Client: The target is the ribosomal protein L7Ae from Bacillota, possibly just one domain of it: MQDRILALLGIAARAGKIVSGGFSAEEAVRSRKARLVIIAKDAKNNTIKKFTDKCSFYKIPVCFYGSKDTLGHAVGREDRACVAVTDRGLAESIERLFEDLGKGGCDGNENQ

The starting nanobody, numbered sequentially along its chain, is: QVQLQESGGGLVMTGGSLRLSCAVSGRTVSDLTMAWFRQAPGKEREFVSGMRAGSDSTYSADSVKDRFTISRDKTKNTVYLQMNSLKPEDTAVYYCAAVAANIVLSTIIPQAFAYWGQGTQVTVSS

What does the site look like?

Consultant: It spans a target strand, V62 to F64, the preceding loop and flanking helices. The binder's CDR3 pairs backbones with target V62 and packs around F64, while its CDR2 reaches target E95, E99 and G102. All structures and outcomes here are in silico predictions, with binding estimated by a model and never measured.

Client: What happens with R to I at position 52 and T to V at position 107?

Consultant: Predicted affinity is far lower than for the start, and no reliable pose emerges. Binder R52 loses the charge that pairs with target E95 and E99. Binder T107 loses its hydroxyl, the likely partner in its hydrogen bond to the target's F64 backbone. Either could matter.

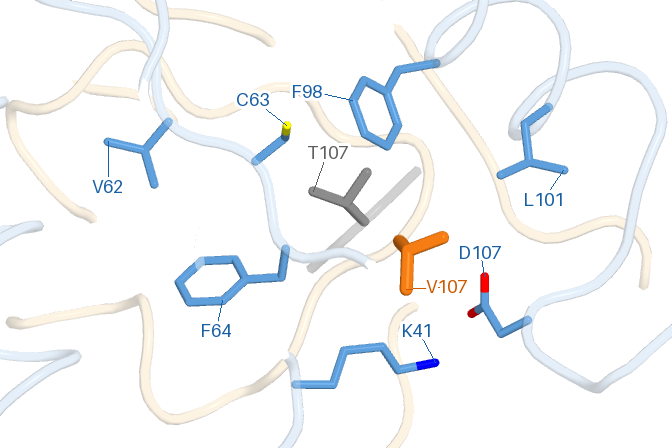
T to V at position 107 near target C63, F64 and F98, with the old side chain gray, the new one orange and target residues blue. In every panel, a dashed line is a polar contact in that particular model; the text follows the consensus of the predictions, so the two can differ.

Client: And Q to T at position 111 with A to Y at position 112?

Consultant: That design underperforms badly in silico and cannot be placed with confidence. Binder Q111 only grazes target N45 and I48, but A112 sits against target F64, where a tyrosine ring may not fit.

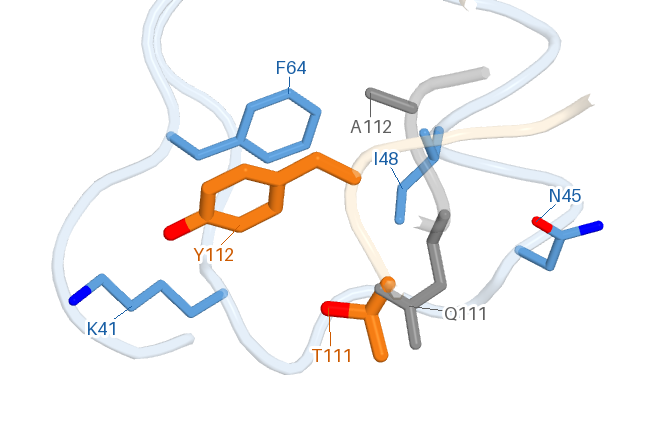
Q to T at position 111 and A to Y at position 112, with target N45, I48 and F64.

Client: How about N to H at position 102 and A to S at position 112?

Consultant: It is a poorer predicted binder. Binder H102 still touches target P61 and bonds to the V62 backbone, S112 still meets target F64, and binder A101 gains contact with target S56. The contacts do not explain the drop.

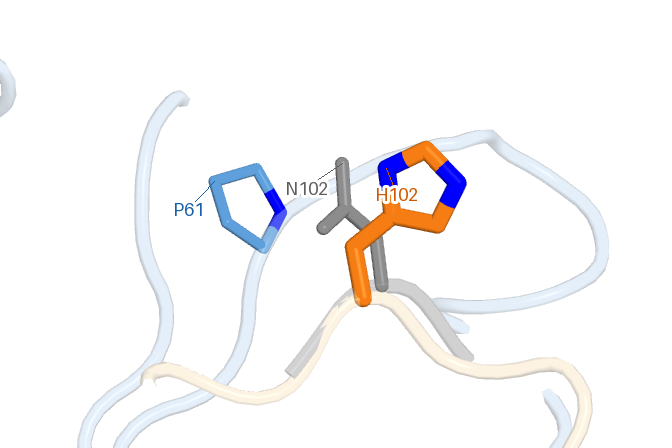
N to H at position 102, beside target P61.

Client: What about A to H at position 100 and A to Q at position 101?

Consultant: By the model, this is much less likely to bind, with no dependable pose. The binder's alanines lie close to the target helix bearing T52 and S56, so larger side chains may crowd it.

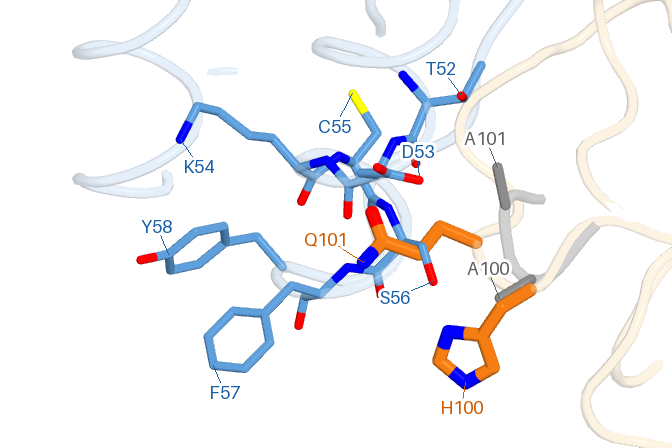
A to H at position 100 and A to Q at position 101, laid onto the earlier pose near target T52 and S56.

Client: Suppose we take R to K at position 52 and N to L at position 102?

Consultant: Predicted affinity is higher, making this the current lead. Binder L102 keeps the backbone bond to target V62 and shifts its packing from target P61 to K59. Binder K52 forms none of arginine's salt bridges, and binder A101 slips off target T52. Leucine against the lysine's hydrocarbon stem may outweigh those losses, though neither mutation is seen alone.

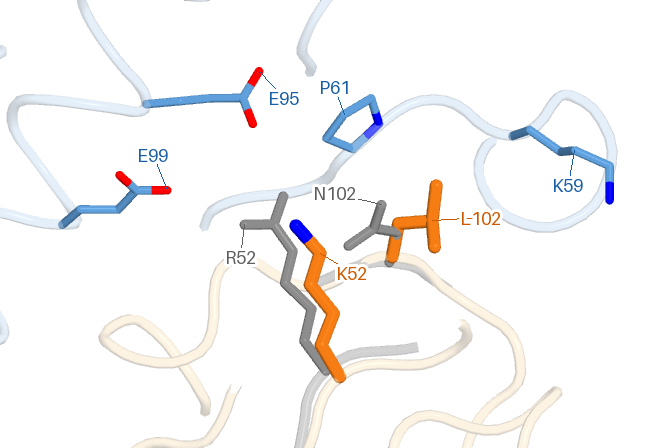
R to K at position 52 and N to L at position 102, with target K59, P61, E95 and E99.

Client: From there, T to M at position 107 and I to Y at position 109?

Consultant: The result is a far poorer predicted binder, without a trustworthy pose. Binder T107 nestles among target C63, F64 and F98, and binder I109 also rests on F64. Both replacements are larger, and methionine has no hydroxyl, so crowding or lost hydrogen bonding could be responsible.

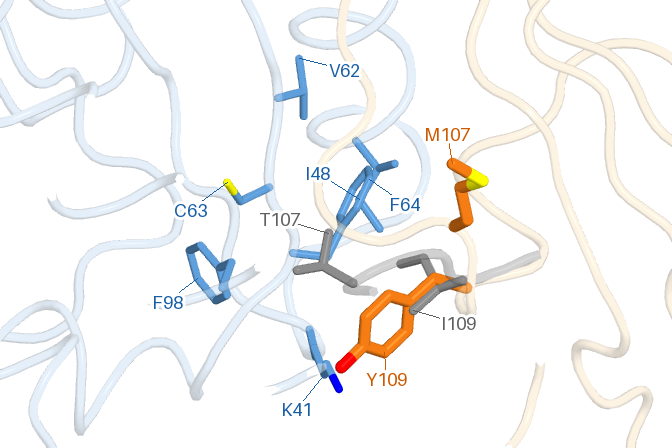
T to M at position 107 and I to Y at position 109, laid onto the earlier pose near target C63, F64 and F98.

Client: And I to Y at position 103 with A to S at position 112?

Consultant: It falls far below the current lead in silico, and its pose is uncertain. Both binder residues normally touch target F64. Serine at 112 keeps a pose in the earlier H102 design, so suspicion leans toward the bulky tyrosine.

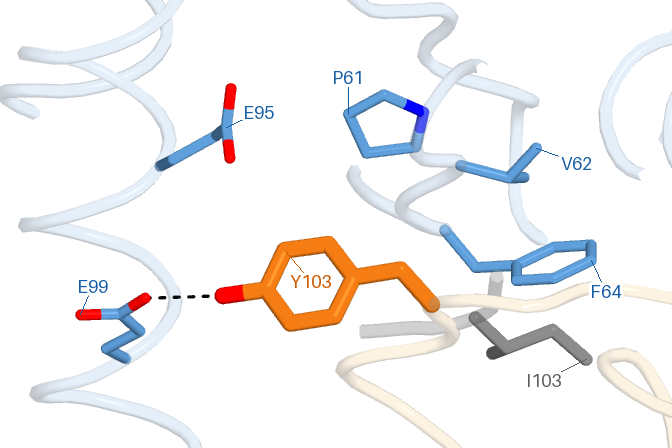
I to Y at position 103, near target P61, V62 and F64.

Client: What do K to R at position 52 and A to D at position 114 do?

Consultant: This design is more likely to bind, by the model, and becomes the current lead. Binder R52 restores a salt bridge with target E95. Binder D114 forms one with target K49 where alanine made no lasting contact, despite the like charge of target D53 nearby. Either charge pair, or both, may help.

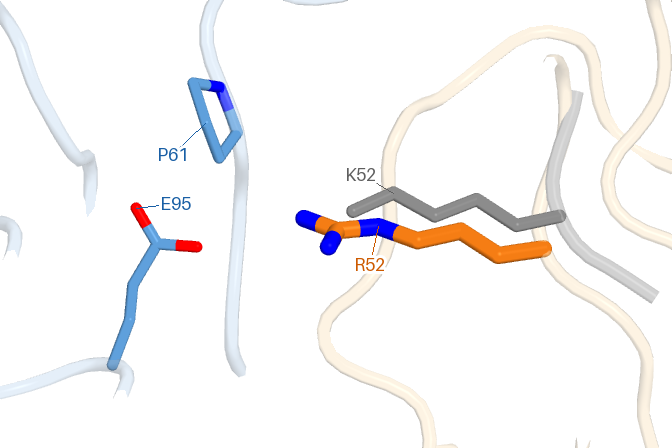
K to R at position 52, with target P61 and E95.

Client: How does A to T at position 101 fare with D to A at position 114?

Consultant: Predicted affinity is much lower. Binder T101 hydrogen bonds to the target's T52 backbone and presses on T52 and V62, which alanine only brushes, while binder L102 picks up target P61. But the salt bridge to target K49 disappears. That loss may dominate, or threonine may fit too tightly.

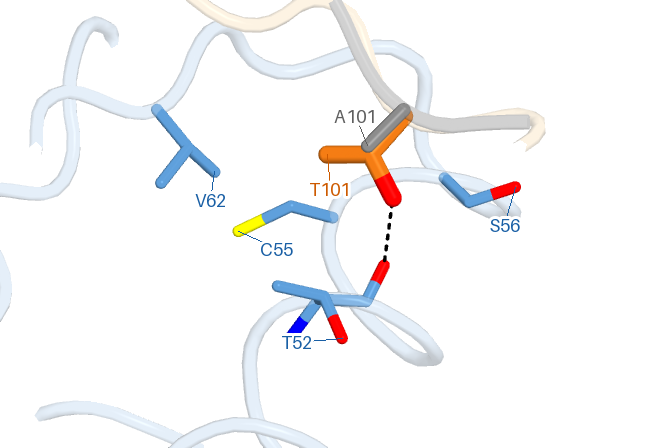
A to T at position 101, among target T52, C55, S56 and V62.

Client: What about S to D at position 57 and S to N at position 106?

Consultant: The pair underperforms in silico. Binder position 57 has no persistent contact either way, and binder N106 keeps serine's hydrogen bond to the target's F98 backbone while adding packing there. The contacts offer no clear reason.

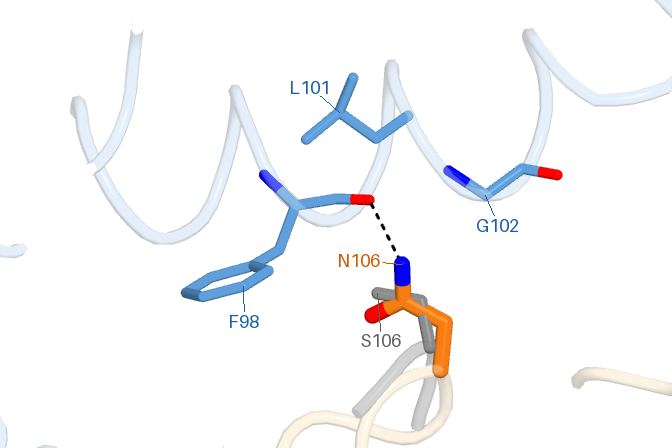
S to N at position 106, near target F98, L101 and G102.

Client: And L to P at position 102 with F to L at position 113?

Consultant: That gives a better predicted binder, which takes over as the current lead. Binder P102 lies along target K59, I60 and P61 and retains the backbone bond to V62. Its neighbors A101 and I103 gain packing on target T52 and V62 respectively. Binder L113 gives up only a faint touch on target K49. Proline's rigid ring plausibly steadies CDR3, though its effect is not isolated.

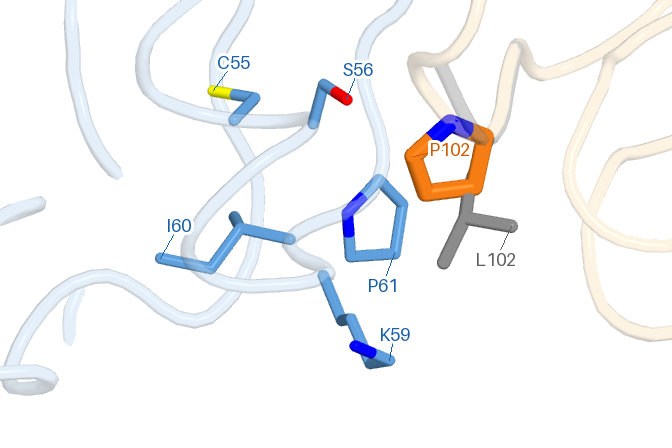
L to P at position 102, against target K59, I60 and P61.

Client: How about Y to F at position 59 and I to V at position 109?

Consultant: The model makes binding far less likely. Binder F59 still rests on target G102 but, lacking the hydroxyl, cannot hydrogen bond to its backbone. Binder V109 stays on target F64 with a smaller side chain, and binder P102 loses target P61. The missing bond is a plausible cause, but thinner packing may contribute.

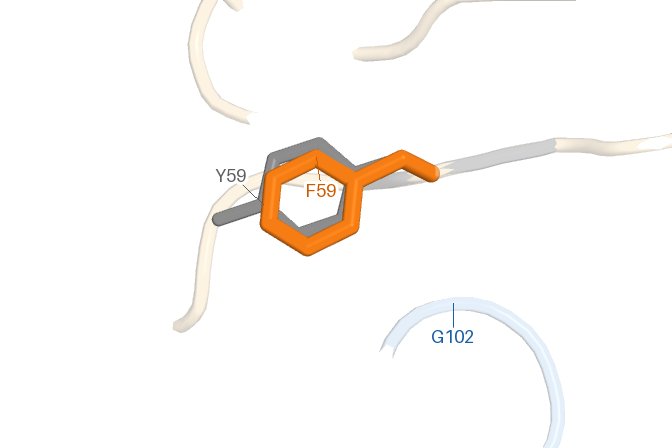
Y to F at position 59 beside target G102, with the old binder laid onto the new pose.

Client: What if it is Y to Q at position 59, with I to V at position 103?

Consultant: Predicted affinity is about unchanged, so the current lead stays. Binder Q59 preserves the packing and hydrogen bond at target G102, suggesting that a donor matters more there than a ring. Binder V103 holds target F64 but releases V62, while binder A101 gains target C55.

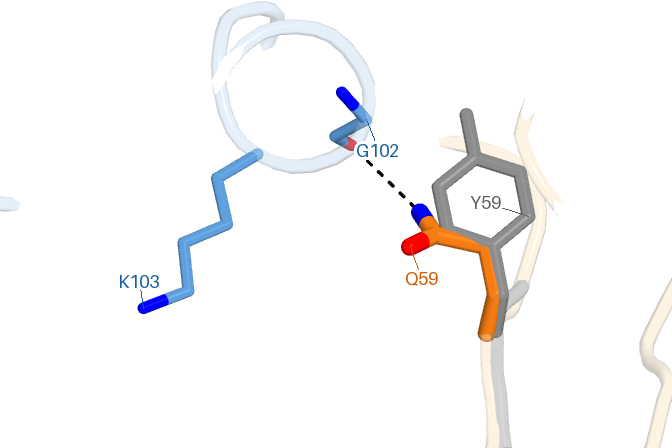
Y to Q at position 59, near target G102 and K103.

Client: And I to F at position 103 with D to V at position 114?

Consultant: In silico it underperforms by a wide margin. Binder F103 keeps target V62 and F64 and reaches T52, which binder A101 now loses. Valine cannot form the salt bridge to target K49, and binder R27 ends up near the like-charged target K59. Both the added bulk and the poorer charge pairing are suspects.

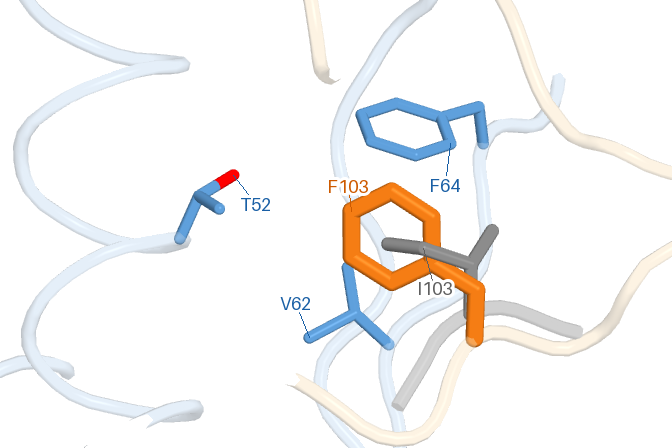
I to F at position 103, among target T52, V62 and F64.

Client: What comes of I to P at position 103 and T to S at position 107?

Consultant: A much poorer predicted binder, with no settled pose. Proline replaces the binder isoleucine covering target V62 and F64, and may distort the backbone pairing. Serine keeps threonine's hydroxyl but drops a methyl group where the binder packs among target C63, F64 and F98.

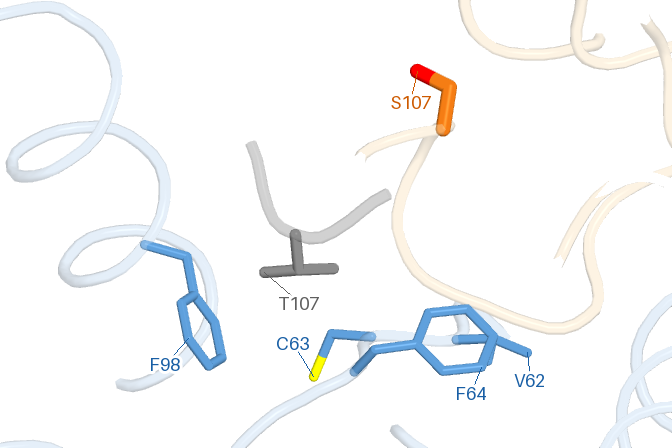
T to S at position 107, laid onto the earlier pose near target C63, F64 and F98.

Client: And Y to A at position 59 with V to D at position 104?

Consultant: Predicted affinity drops sharply, and the model finds no convincing pose. Alanine is too short to replace binder Y59 at target G102. Binder V104 packs against target C63, E95 and F98, so aspartate would probably bury a negative charge beside another one.

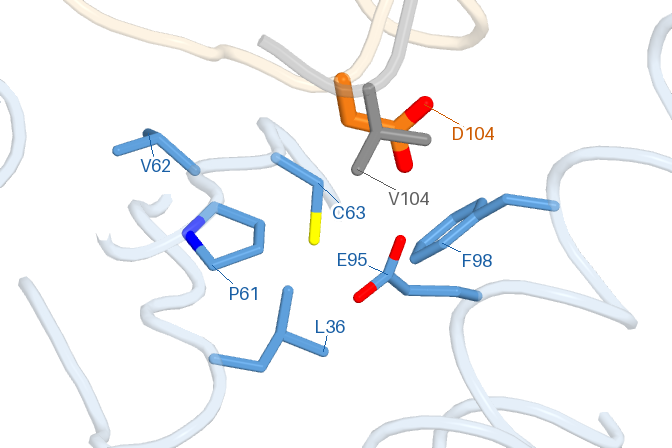
V to D at position 104, laid onto the earlier pose near target C63, E95 and F98.

Client: How do T to V at position 107 and I to F at position 109 turn out?

Consultant: They leave the design far less likely to bind, by the model. Binder V107 loses the hydrogen bond to target F64 and hardly touches it, and binder Y59 and S106 lose their hydrogen bonds too. Binder F109 adds target K41, and binder V104 and Q111 gain packing, apparently without compensating. This side of the interface seems to shift.

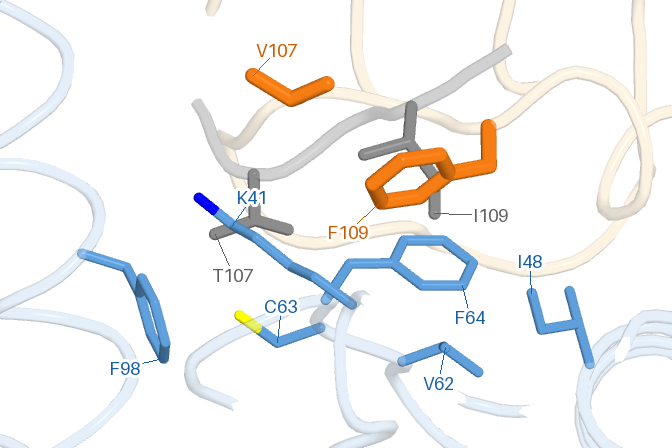
T to V at position 107 and I to F at position 109, with target K41, C63, F64 and F98.

Client: What about R to K at position 52 and S to I at position 55?

Consultant: Predicted affinity is lower. Binder K52 again forms no stable contact, giving up target P61 and the E95 salt bridge, and binder V104 also loses E95. Binder position 55 has no steady contact before or after. Arginine's longer reach probably helps, and the earlier gain with lysine may have come from the accompanying leucine.

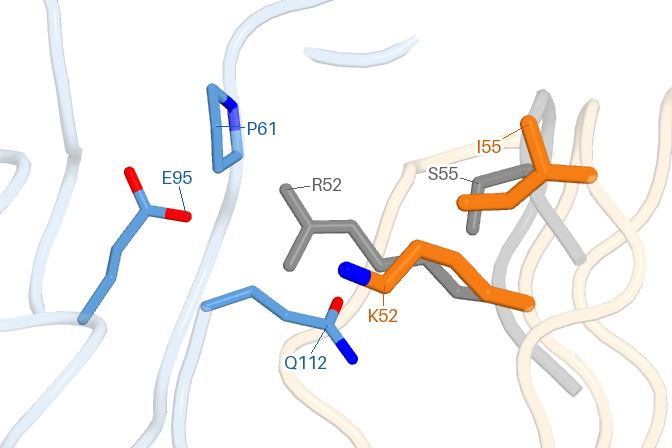
R to K at position 52 and S to I at position 55, with target P61 and E95.

Client: Which design is best overall?

Consultant: The current lead, a far better predicted binder than the start, with a confidently modelled interface. It carries N to P at position 102, F to L at position 113 and A to D at position 114, with R52 restored: QVQLQESGGGLVMTGGSLRLSCAVSGRTVSDLTMAWFRQAPGKEREFVSGMRAGSDSTYSADSVKDRFTISRDKTKNTVYLQMNSLKPEDTAVYYCAAVAAPIVLSTIIPQALDYWGQGTQVTVSS

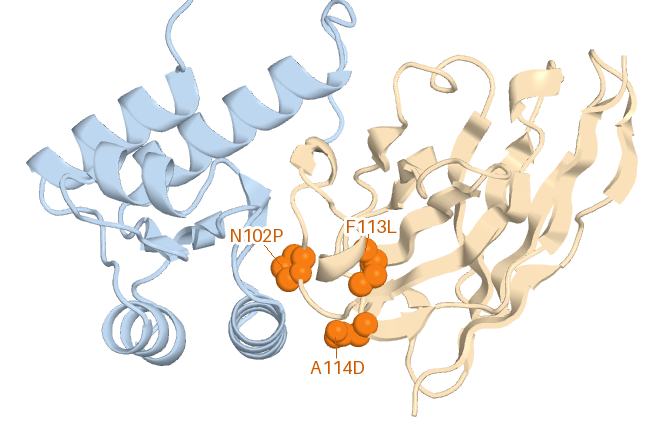
The final complex, with the target pale blue, the binder pale orange and side chains that differ from the start as orange spheres.

Client: So what does this target want from a binder?

Consultant: The predictions favor a CDR3 whose positions 102 and 104 pair backbones with target V62, with proline at 102 along the target's K59 to P61 loop. Around target C63, F64 and F98 they favor compact nonpolar side chains on the binder: I or V at 103, V104, I109 and A112. Binder T107 supplies both packing and a hydrogen bond, and S106 bonds to the target's F98 backbone.

At the edges, they favor binder R52 facing target E95, D114 facing target K49, and a long hydrogen-bond donor, Y or Q, at binder position 59 for target G102.

They disfavor enlarging binder A100 and A101, aromatic rings at 103, 109 or 112, a charge at 104, and replacing T107 or D114. Because the mutations come in pairs, each single-position preference remains an inference.